Q: What surface does this nanobody cover on its target, a bacterial BrnT family toxin?

The target sequence: MDRLTGITGFQWDEGNLSKNPGKHGVANSESEDIFFNEPLIVADDMKHSGIERRWFALGKTNAERRLFVVFTIRKDKIRIISSRDMNRKEQNSYEKAEKNSSGIQD

The starting nanobody: DVQLQESGGGLVQAGGSLRLSCAASGSVSSFYNMGWWRQAPGKEREFVARINRYGITELADSVKGRFTISIDSAENTLALQMNRLKPEDTAVYYCFAKNDRNYWGQGTQVTVSS

Modelled complex:
Amino acid sequence: MDRLTGITGFQWDEGNLSKNPGKHGVANSESEDIFFNEPLIVADDMKHSGIERRWFALGKTNAERRLFVVFTIRKDKIRIISSRDMNRKEQNSYEKAEKNSSGIQD
Amino acid sequence: DVQLQESGGGLVQAGGSLRLSCAASGSVSSFYNMGWWRQAPGKEREFVARINRYGITELADSVKGRFTISIDSAENTLALQMNRLKPEDTAVYYCFAKNDRNYWGQGTQVTVSS
Repeated sequence: MDRLTGITGFQWDEGNLSKNPGKHGVANSESEDIFFNEPLIVADDMKHSGIERRWFALGKTNAERRLFVVFTIRKDKIRIISSRDMNRKEQNSYEKAEKNSSGIQD
Repeated sequence: DVQLQESGGGLVQAGGSLRLSCAASGSVSSFYNMGWWRQAPGKEREFVARINRYGITELADSVKGRFTISIDSAENTLALQMNRLKPEDTAVYYCFAKNDRNYWGQGTQVTVSS
């Protein structure tokens, strides 16, 4: 919640514009999608945070594609660093969150 | 069920402004996101803008710097402020809202004359 407060959009530049479509087959619009669907899991990416702080997000696109997205925040915009399909561990965590959001219990 | 009703469309001269509103029968805070799409005659419906419950917005490249999307929680409405309108902005504008389901308004016509 707090980490997303005050964000007003996305930053795309030469450094990230074609990276994820080429490498992982994830359209930039799909990477943006996950921030507009729920559940959305956001956590600090402490392992990869260097000079610039990084976060990761687990979320789904409008087409229900499940993505793992690494991003940073520059001023008031999200800058997508990396975007790929979730692995099995990430999918399991995400499915738990989906069931809790819908009120469905295992 | 949720109903969305657009208002504020009309005819405007190029360079002018319009403000669209979308009233929701349920609380606007109940949606993962809300937005605006438009469809010009003979064209496919295209994305214009969206906003989620945290206030994160996205605008189509063609409207960046001219359009602003916002939610007014006190009035329970979604708004689209459209400035420096161009003839190519002429379209039916649809309000959109999403939670576990997708909801669409009936559309409001915006016509920009040269």

A: It covers a loop-rich stretch near the target's N-terminus, including Leu4, Ile7 and Phe10, along with a helix carrying Glu32, Asp33, Phe35 and Phe36 and the loop that follows with Asn37 and Glu38. The patch mixes hydrophobic and acidic side chains, and the binder meets it mainly through CDR2 and CDR1. Numbering runs sequentially along each chain, with no antibody scheme. All structures and outcomes here are computed predictions, not laboratory measurements.

Q: What does the binder edit T57I, in CDR2, do?

A: Predicted affinity stays about level, so the starting design remains the current lead. Thr57 hydrogen-bonds to the backbone of target Thr8, and Ile57 holds that residue through a bond between the two backbones. A main-chain bond needs no hydroxyl, which may explain the tolerance.

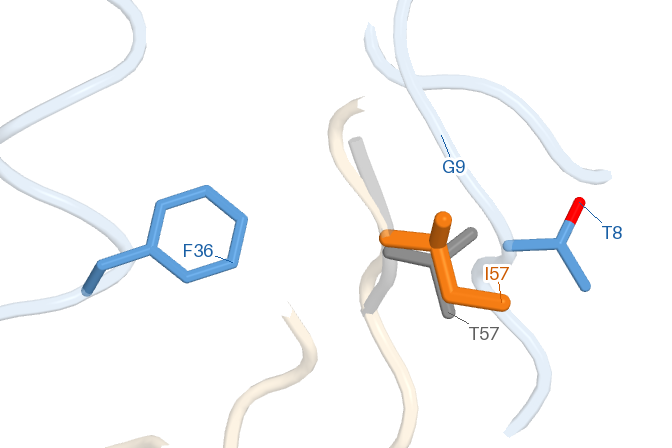
T57I near target Thr8, Gly9 and Phe36, with the old side chain in gray, the new one in orange and target residues in blue. Here and below, any dashes link polar atoms that lie close in one sampled model; some don't hold up in repeat predictions, and the text doesn't count them.

Q: What about Y54R+E58N, both in CDR2?

A: This mutant comes out ahead in the prediction and becomes the current lead. Tyr54 rests against target Met1 and Leu4; Arg54 keeps Leu4 and adds a salt bridge to Asp2. Glu58 puts a negative charge beside target Glu32, whereas neutral Asn58 hydrogen-bonds to it and still touches Phe36. Binder Thr57 gains a main-chain bond to target Thr8, while binder Arg53 loses its salt bridge to Glu38. Both edits look suited to an acidic surface, but this pair alone cannot assign the credit.

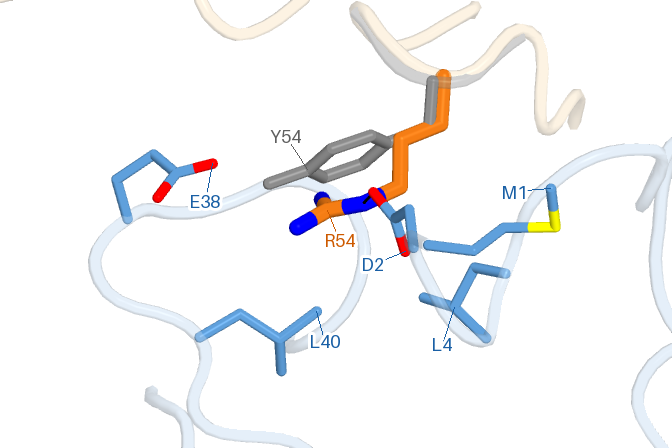
Y54R with target Met1, Asp2, Leu4, Glu38 and Leu40.

Q: How does R50K+N52L fare?

A: It falls far behind the current lead in the prediction. In CDR2, Arg50 forms a salt bridge with target Asp33, Asn52 hydrogen-bonds to the backbone of Phe35, and both lie against Phe36. The mutant has no reliable docked arrangement, so its contacts cannot be read. Lysine keeps the charge without arginine's flat guanidinium group, and leucine's side chain cannot hydrogen-bond; either could matter.

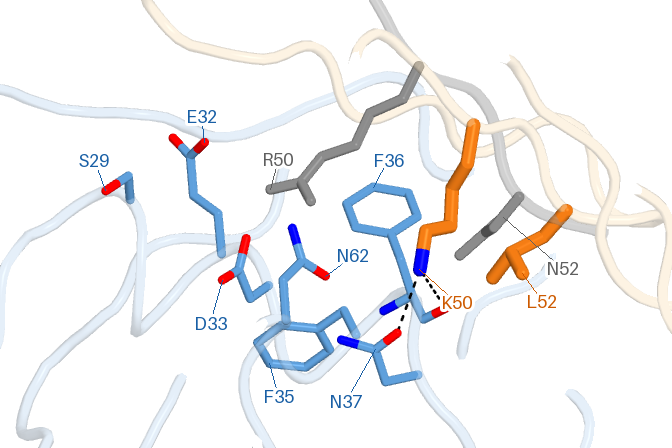
R50K+N52L with target residues including Asp33, Phe35 and Phe36.

Q: And N52I alone?

A: Predicted affinity falls sharply, and again the binder cannot be placed with confidence. Arg50 is intact here, so changing position 52 is enough to do the damage. Branched, nonpolar isoleucine cannot replace the bond to the target's Phe35 backbone, which suggests that the small amide helps anchor CDR2.

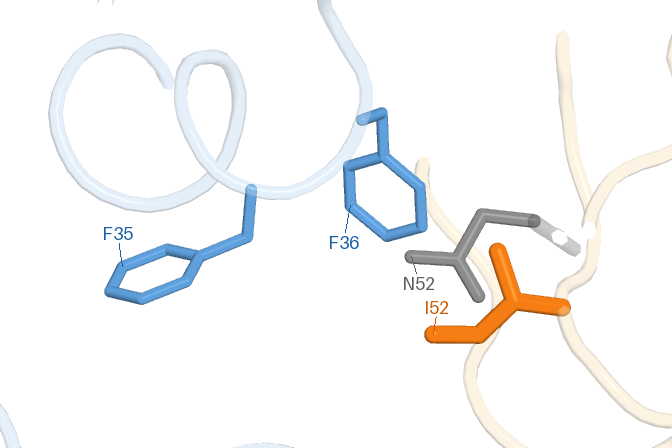
N52I beside target Phe35 and Phe36.

Q: What happens with N58R?

A: The modelled interaction gets much weaker, with no dependable position for the binder. Asn58 hydrogen-bonds to target Glu32 and touches Phe36. A positive charge might seem a natural partner for that glutamate, but arginine is much longer and may not fit the space.

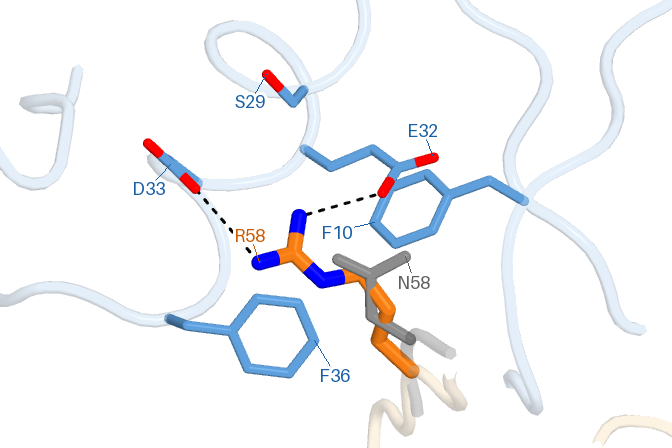
N58R among target Phe10, Ser29, Glu32, Asp33 and Phe36.

Q: Where does N52Y+I56W land?

A: Far behind the current lead in the prediction, and without a trustworthy pose. Asn52 supplies the bond to the target's Phe35 backbone, while Ile56, also in CDR2, nestles against target Leu4, Ile7 and Phe10. Large rings could crowd both sites. Since replacing Asn52 can be so costly by itself, this says little about Trp56.

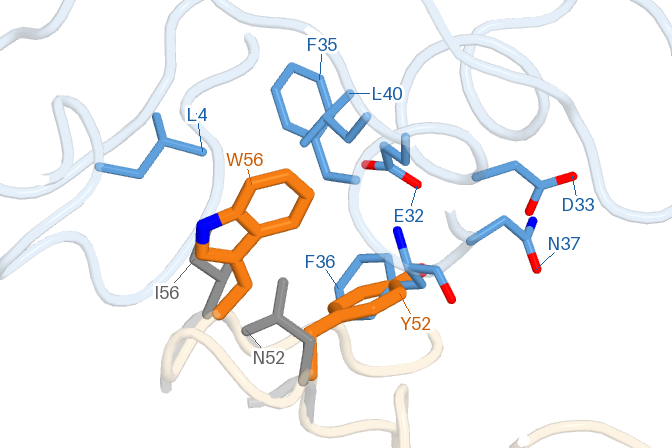
N52Y+I56W laid onto the earlier design's pose, with target residues including Leu4, Phe35 and Phe36.

Q: What does Y32W do in CDR1?

A: Predicted affinity rises, and the current lead now carries Y32W+Y54R+E58N. Binder Tyr32 leans on target Glu38, while Trp32 spreads across Asn37, Glu38 and Lys60. The broader ring probably helps by covering more surface, since even charged side chains have carbon stretches to lie against. Binder Arg53 also regains its salt bridge to Glu38, though binder Lys98 loses a hydrogen bond to Asn37.

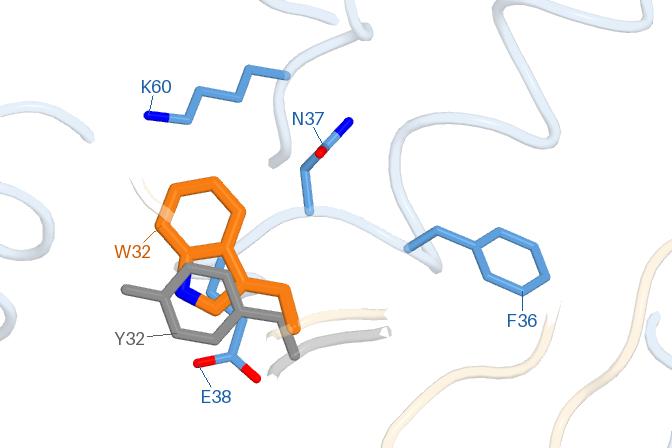
Y32W with target Phe36, Asn37, Glu38 and Lys60.

Q: And K98I, in CDR3?

A: Predicted affinity is lower than the current lead's. Lys98 only grazes target Asn37 and Asn62, and Ile98 makes no consistent contact. Such light contacts do not really explain the drop, though losing a positive charge near an acidic surface might contribute.

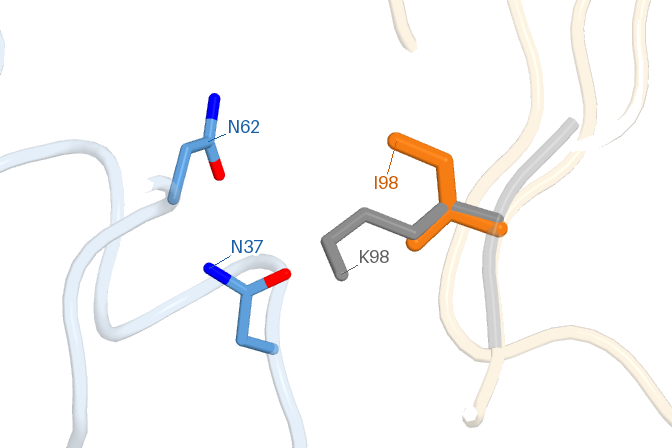
K98I near target Asn37 and Asn62.

Q: How about G55N, in CDR2?

A: The modelled interaction is essentially unchanged, and the edit is not kept. Gly55 brushes target Ile7 and Thr8, and Asn55 just brushes Ile7. The position seems peripheral, with room for a side chain but little for it to hold.

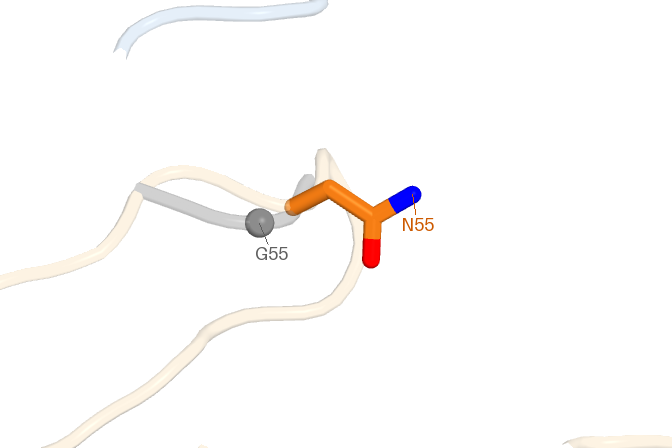
G55N, with no target residue close enough to be drawn.

Q: What comes of W32K?

A: The mutant comes out behind in the prediction. Binder Lys32 touches only target Glu38, giving up the tryptophan's reach to Asn37 and Lys60, and no salt bridge appears. Binder Ile56 picks up target Phe36, but the Thr57 main-chain bond to Thr8 and the Asn58 bond to Glu32 are lost. Broad coverage seems to matter more here than an opposite charge.

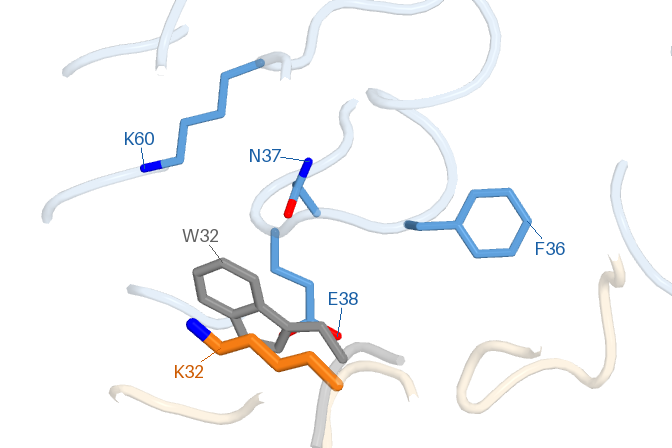
W32K with target Phe36, Asn37, Glu38 and Lys60.

Q: What is the result for N58D?

A: Predicted affinity holds about steady, so Asn58 stays. Asp58 keeps the contacts with target Phe10 and Phe36 but trades the hydrogen bond to Glu32 for a close approach of like charges. Nearby, binder Arg54 exchanges its Asp2 salt bridge for a bond to the target's Leu40 backbone, Ile56 shifts from target Phe10 to Phe36, and Thr57 gains a main-chain bond to target Ile7. These adjustments may offset the repulsion, and size may matter more than charge at 58.

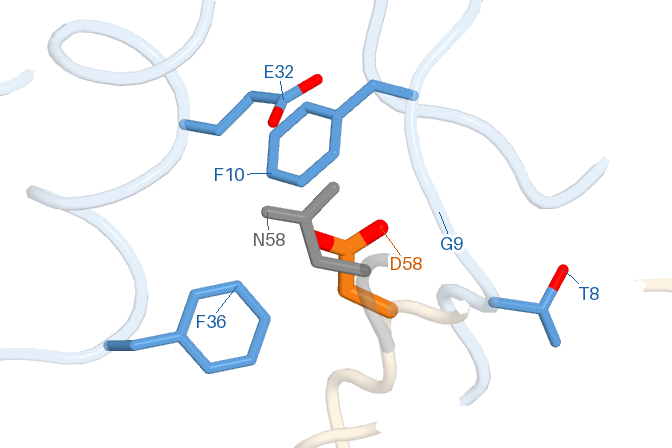
N58D among target Thr8, Gly9, Phe10, Glu32 and Phe36.

Q: How does G55N+I56P compare?

A: The modelled interaction is far weaker, and no convincing complex emerges. In the current lead, Gly55 skims the target while Ile56 sits against its Leu4, Ile7 and Phe10. G55N alone is neutral, so suspicion falls on the proline or the combination. Proline restricts the backbone and lacks isoleucine's reach, which could disturb this stretch of CDR2.

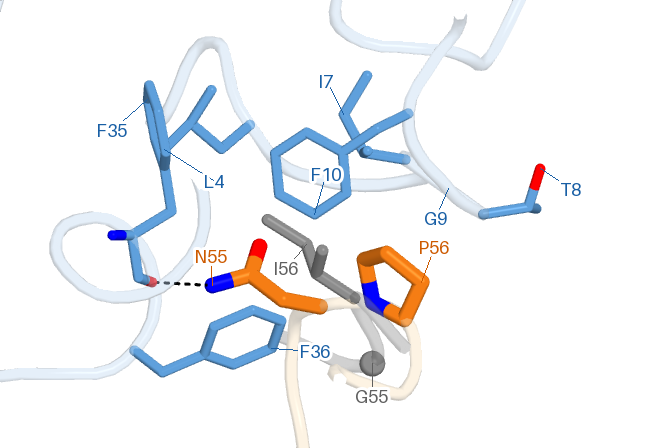
G55N+I56P with target residues including Leu4, Ile7, Thr8 and Phe10.

Q: What about T57S+N58F?

A: Predicted affinity drops steeply. Thr57 bonds to the backbone of target Thr8, whereas Ser57 makes main-chain bonds with Ile7 and Gly9 instead. Phe58 touches target Phe10 but loses Phe36 and the hydrogen bond to Glu32. Binder Ile56 leaves Phe10, and Arg54 loses close contact with target Asp2 while bonding to the Leu40 backbone. The ring may be displacing the loop, although the two edits are not separated here.

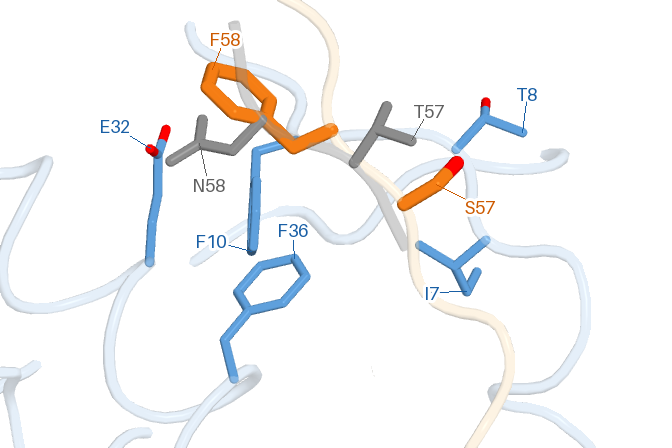
T57S+N58F with target Ile7, Thr8, Phe10, Glu32 and Phe36.

Q: And I56L?

A: It ties with the current lead in the prediction and is not adopted. Ile56 meets target Leu4, Ile7 and Phe10. Leu56 gives up Leu4, keeps the others and also reaches Thr8, Gly9, Phe35, Phe36 and Ile78. Either aliphatic side chain appears to serve this hydrophobic patch, and touching more residues does not by itself raise predicted affinity.

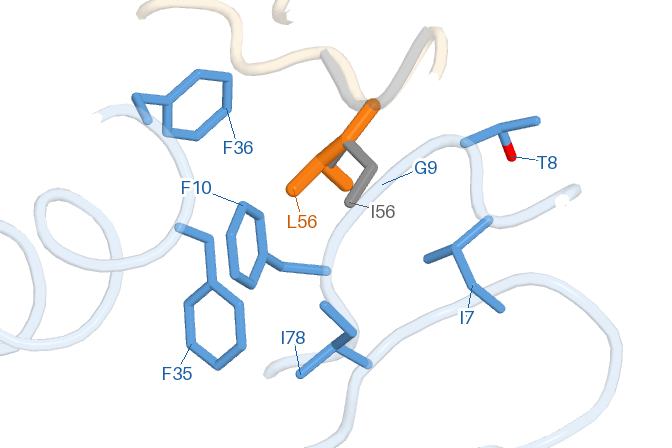
I56L among target Ile7, Thr8, Gly9, Phe10, Phe35, Phe36 and Ile78.

Q: What does N33L do in CDR1?

A: The modelled interaction gets weaker. Binder Asn33 both touches target Phe36 and hydrogen-bonds to its backbone; Leu33 keeps only the touch. Binder Trp32 also loses target Lys60, and Thr57 loses its main-chain bond to Thr8, although Ile56 gains Phe36 and Ile78. The amide probably helps position the binder in a way that hydrophobic contact cannot replace.

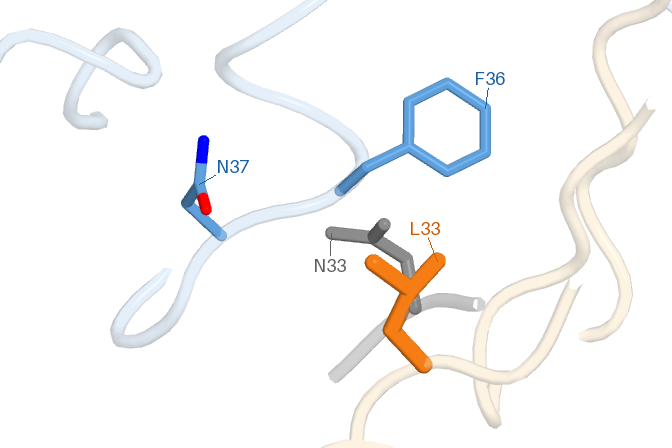
N33L beside target Phe36 and Asn37.

Q: How does N58Y turn out?

A: Predicted affinity is much lower. Tyr58 lies against target Gly9, Phe10, Glu32 and Phe36, but the hydrogen bond to Glu32 is gone. Binder Thr57 switches its main-chain bond from target Thr8 to Ile7, Ile56 moves from Phe10 to Phe36, and Arg54 leaves Leu4 and bonds to the Leu40 backbone. Some of these shifts also occur with the tolerated Asp58, so they cannot be the whole reason. Bulk is the likelier thread, shared with arginine and phenylalanine.

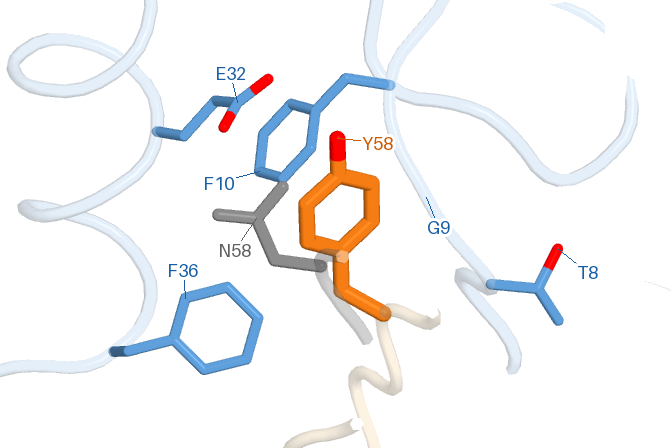
N58Y among target Thr8, Gly9, Phe10, Glu32 and Phe36.

Q: What happens with R54Y?

A: Predicted affinity is about the same, so Arg54 stays. Tyr54 still rests against target Asp2 and Leu4, without the salt bridge. That bridge therefore seems dispensable, and the earlier gain from Y54R+E58N probably owes more to E58N, although this comparison is made with Trp32 present.

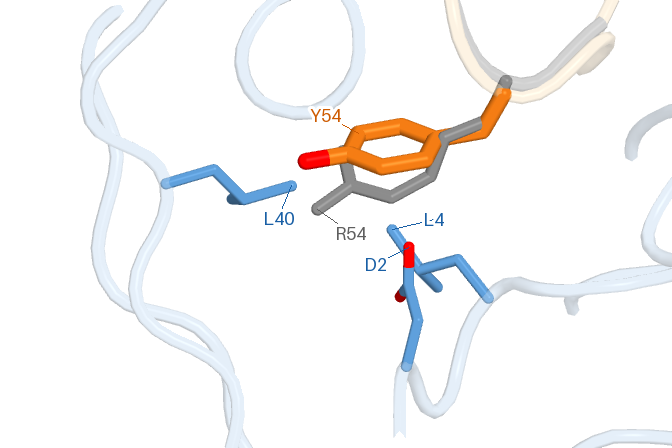
R54Y with target Asp2, Leu4 and Leu40.

Q: Which design is best overall?

A: The one carrying Y32W+Y54R+E58N. It comes out far ahead of the start in the prediction, and its interface is modelled with confidence.

Its sequence: DVQLQESGGGLVQAGGSLRLSCAASGSVSSFWNMGWWRQAPGKEREFVARINRRGITNLADSVKGRFTISIDSAENTLALQMNRLKPEDTAVYYCFAKNDRNYWGQGTQVTVSS

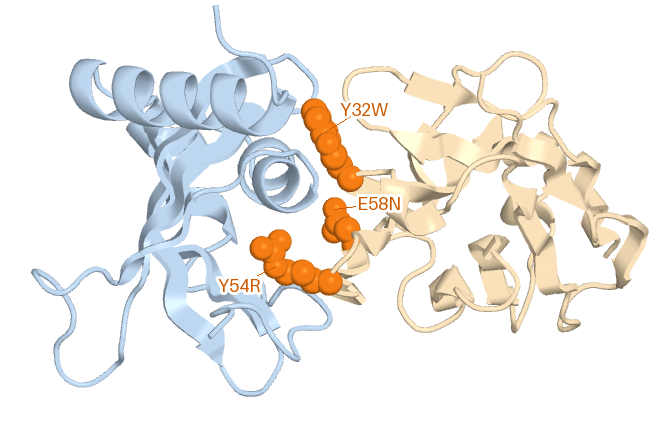
The whole final complex, with the target in pale blue, the binder in pale orange and side chains that differ from the start as orange spheres.

Q: What does this target want from a binder?

A: The predictions favor small amides around target Phe36. Binder Asn52 and Asn33 bond to the backbone of target Phe35 and Phe36 respectively, and nonpolar replacements lower predicted affinity, drastically at 52. At binder position 58 they favor a short side chain: asparagine, which can bond to target Glu32, or aspartate.

They also favor a broad ring at binder position 32, ideally tryptophan, spanning target Asn37, Glu38 and Lys60, and isoleucine or leucine at 56 against target Ile7 and Phe10. Binder Arg50 and Arg53 pair with target Asp33 and Glu38, though neither is tested alone, and lysine does better than isoleucine at 98. There is more freedom at 54, where arginine and tyrosine both serve, at 55, which accepts asparagine, and at 57, which can work through its main chain.

The predictions argue against bulk at 58, replacing Asn52 or Asn33 with hydrophobic residues, and probably proline at 56. They also discourage adding a positive charge just because a target glutamate is near: on this surface, fit and backbone hydrogen bonds appear to count for more.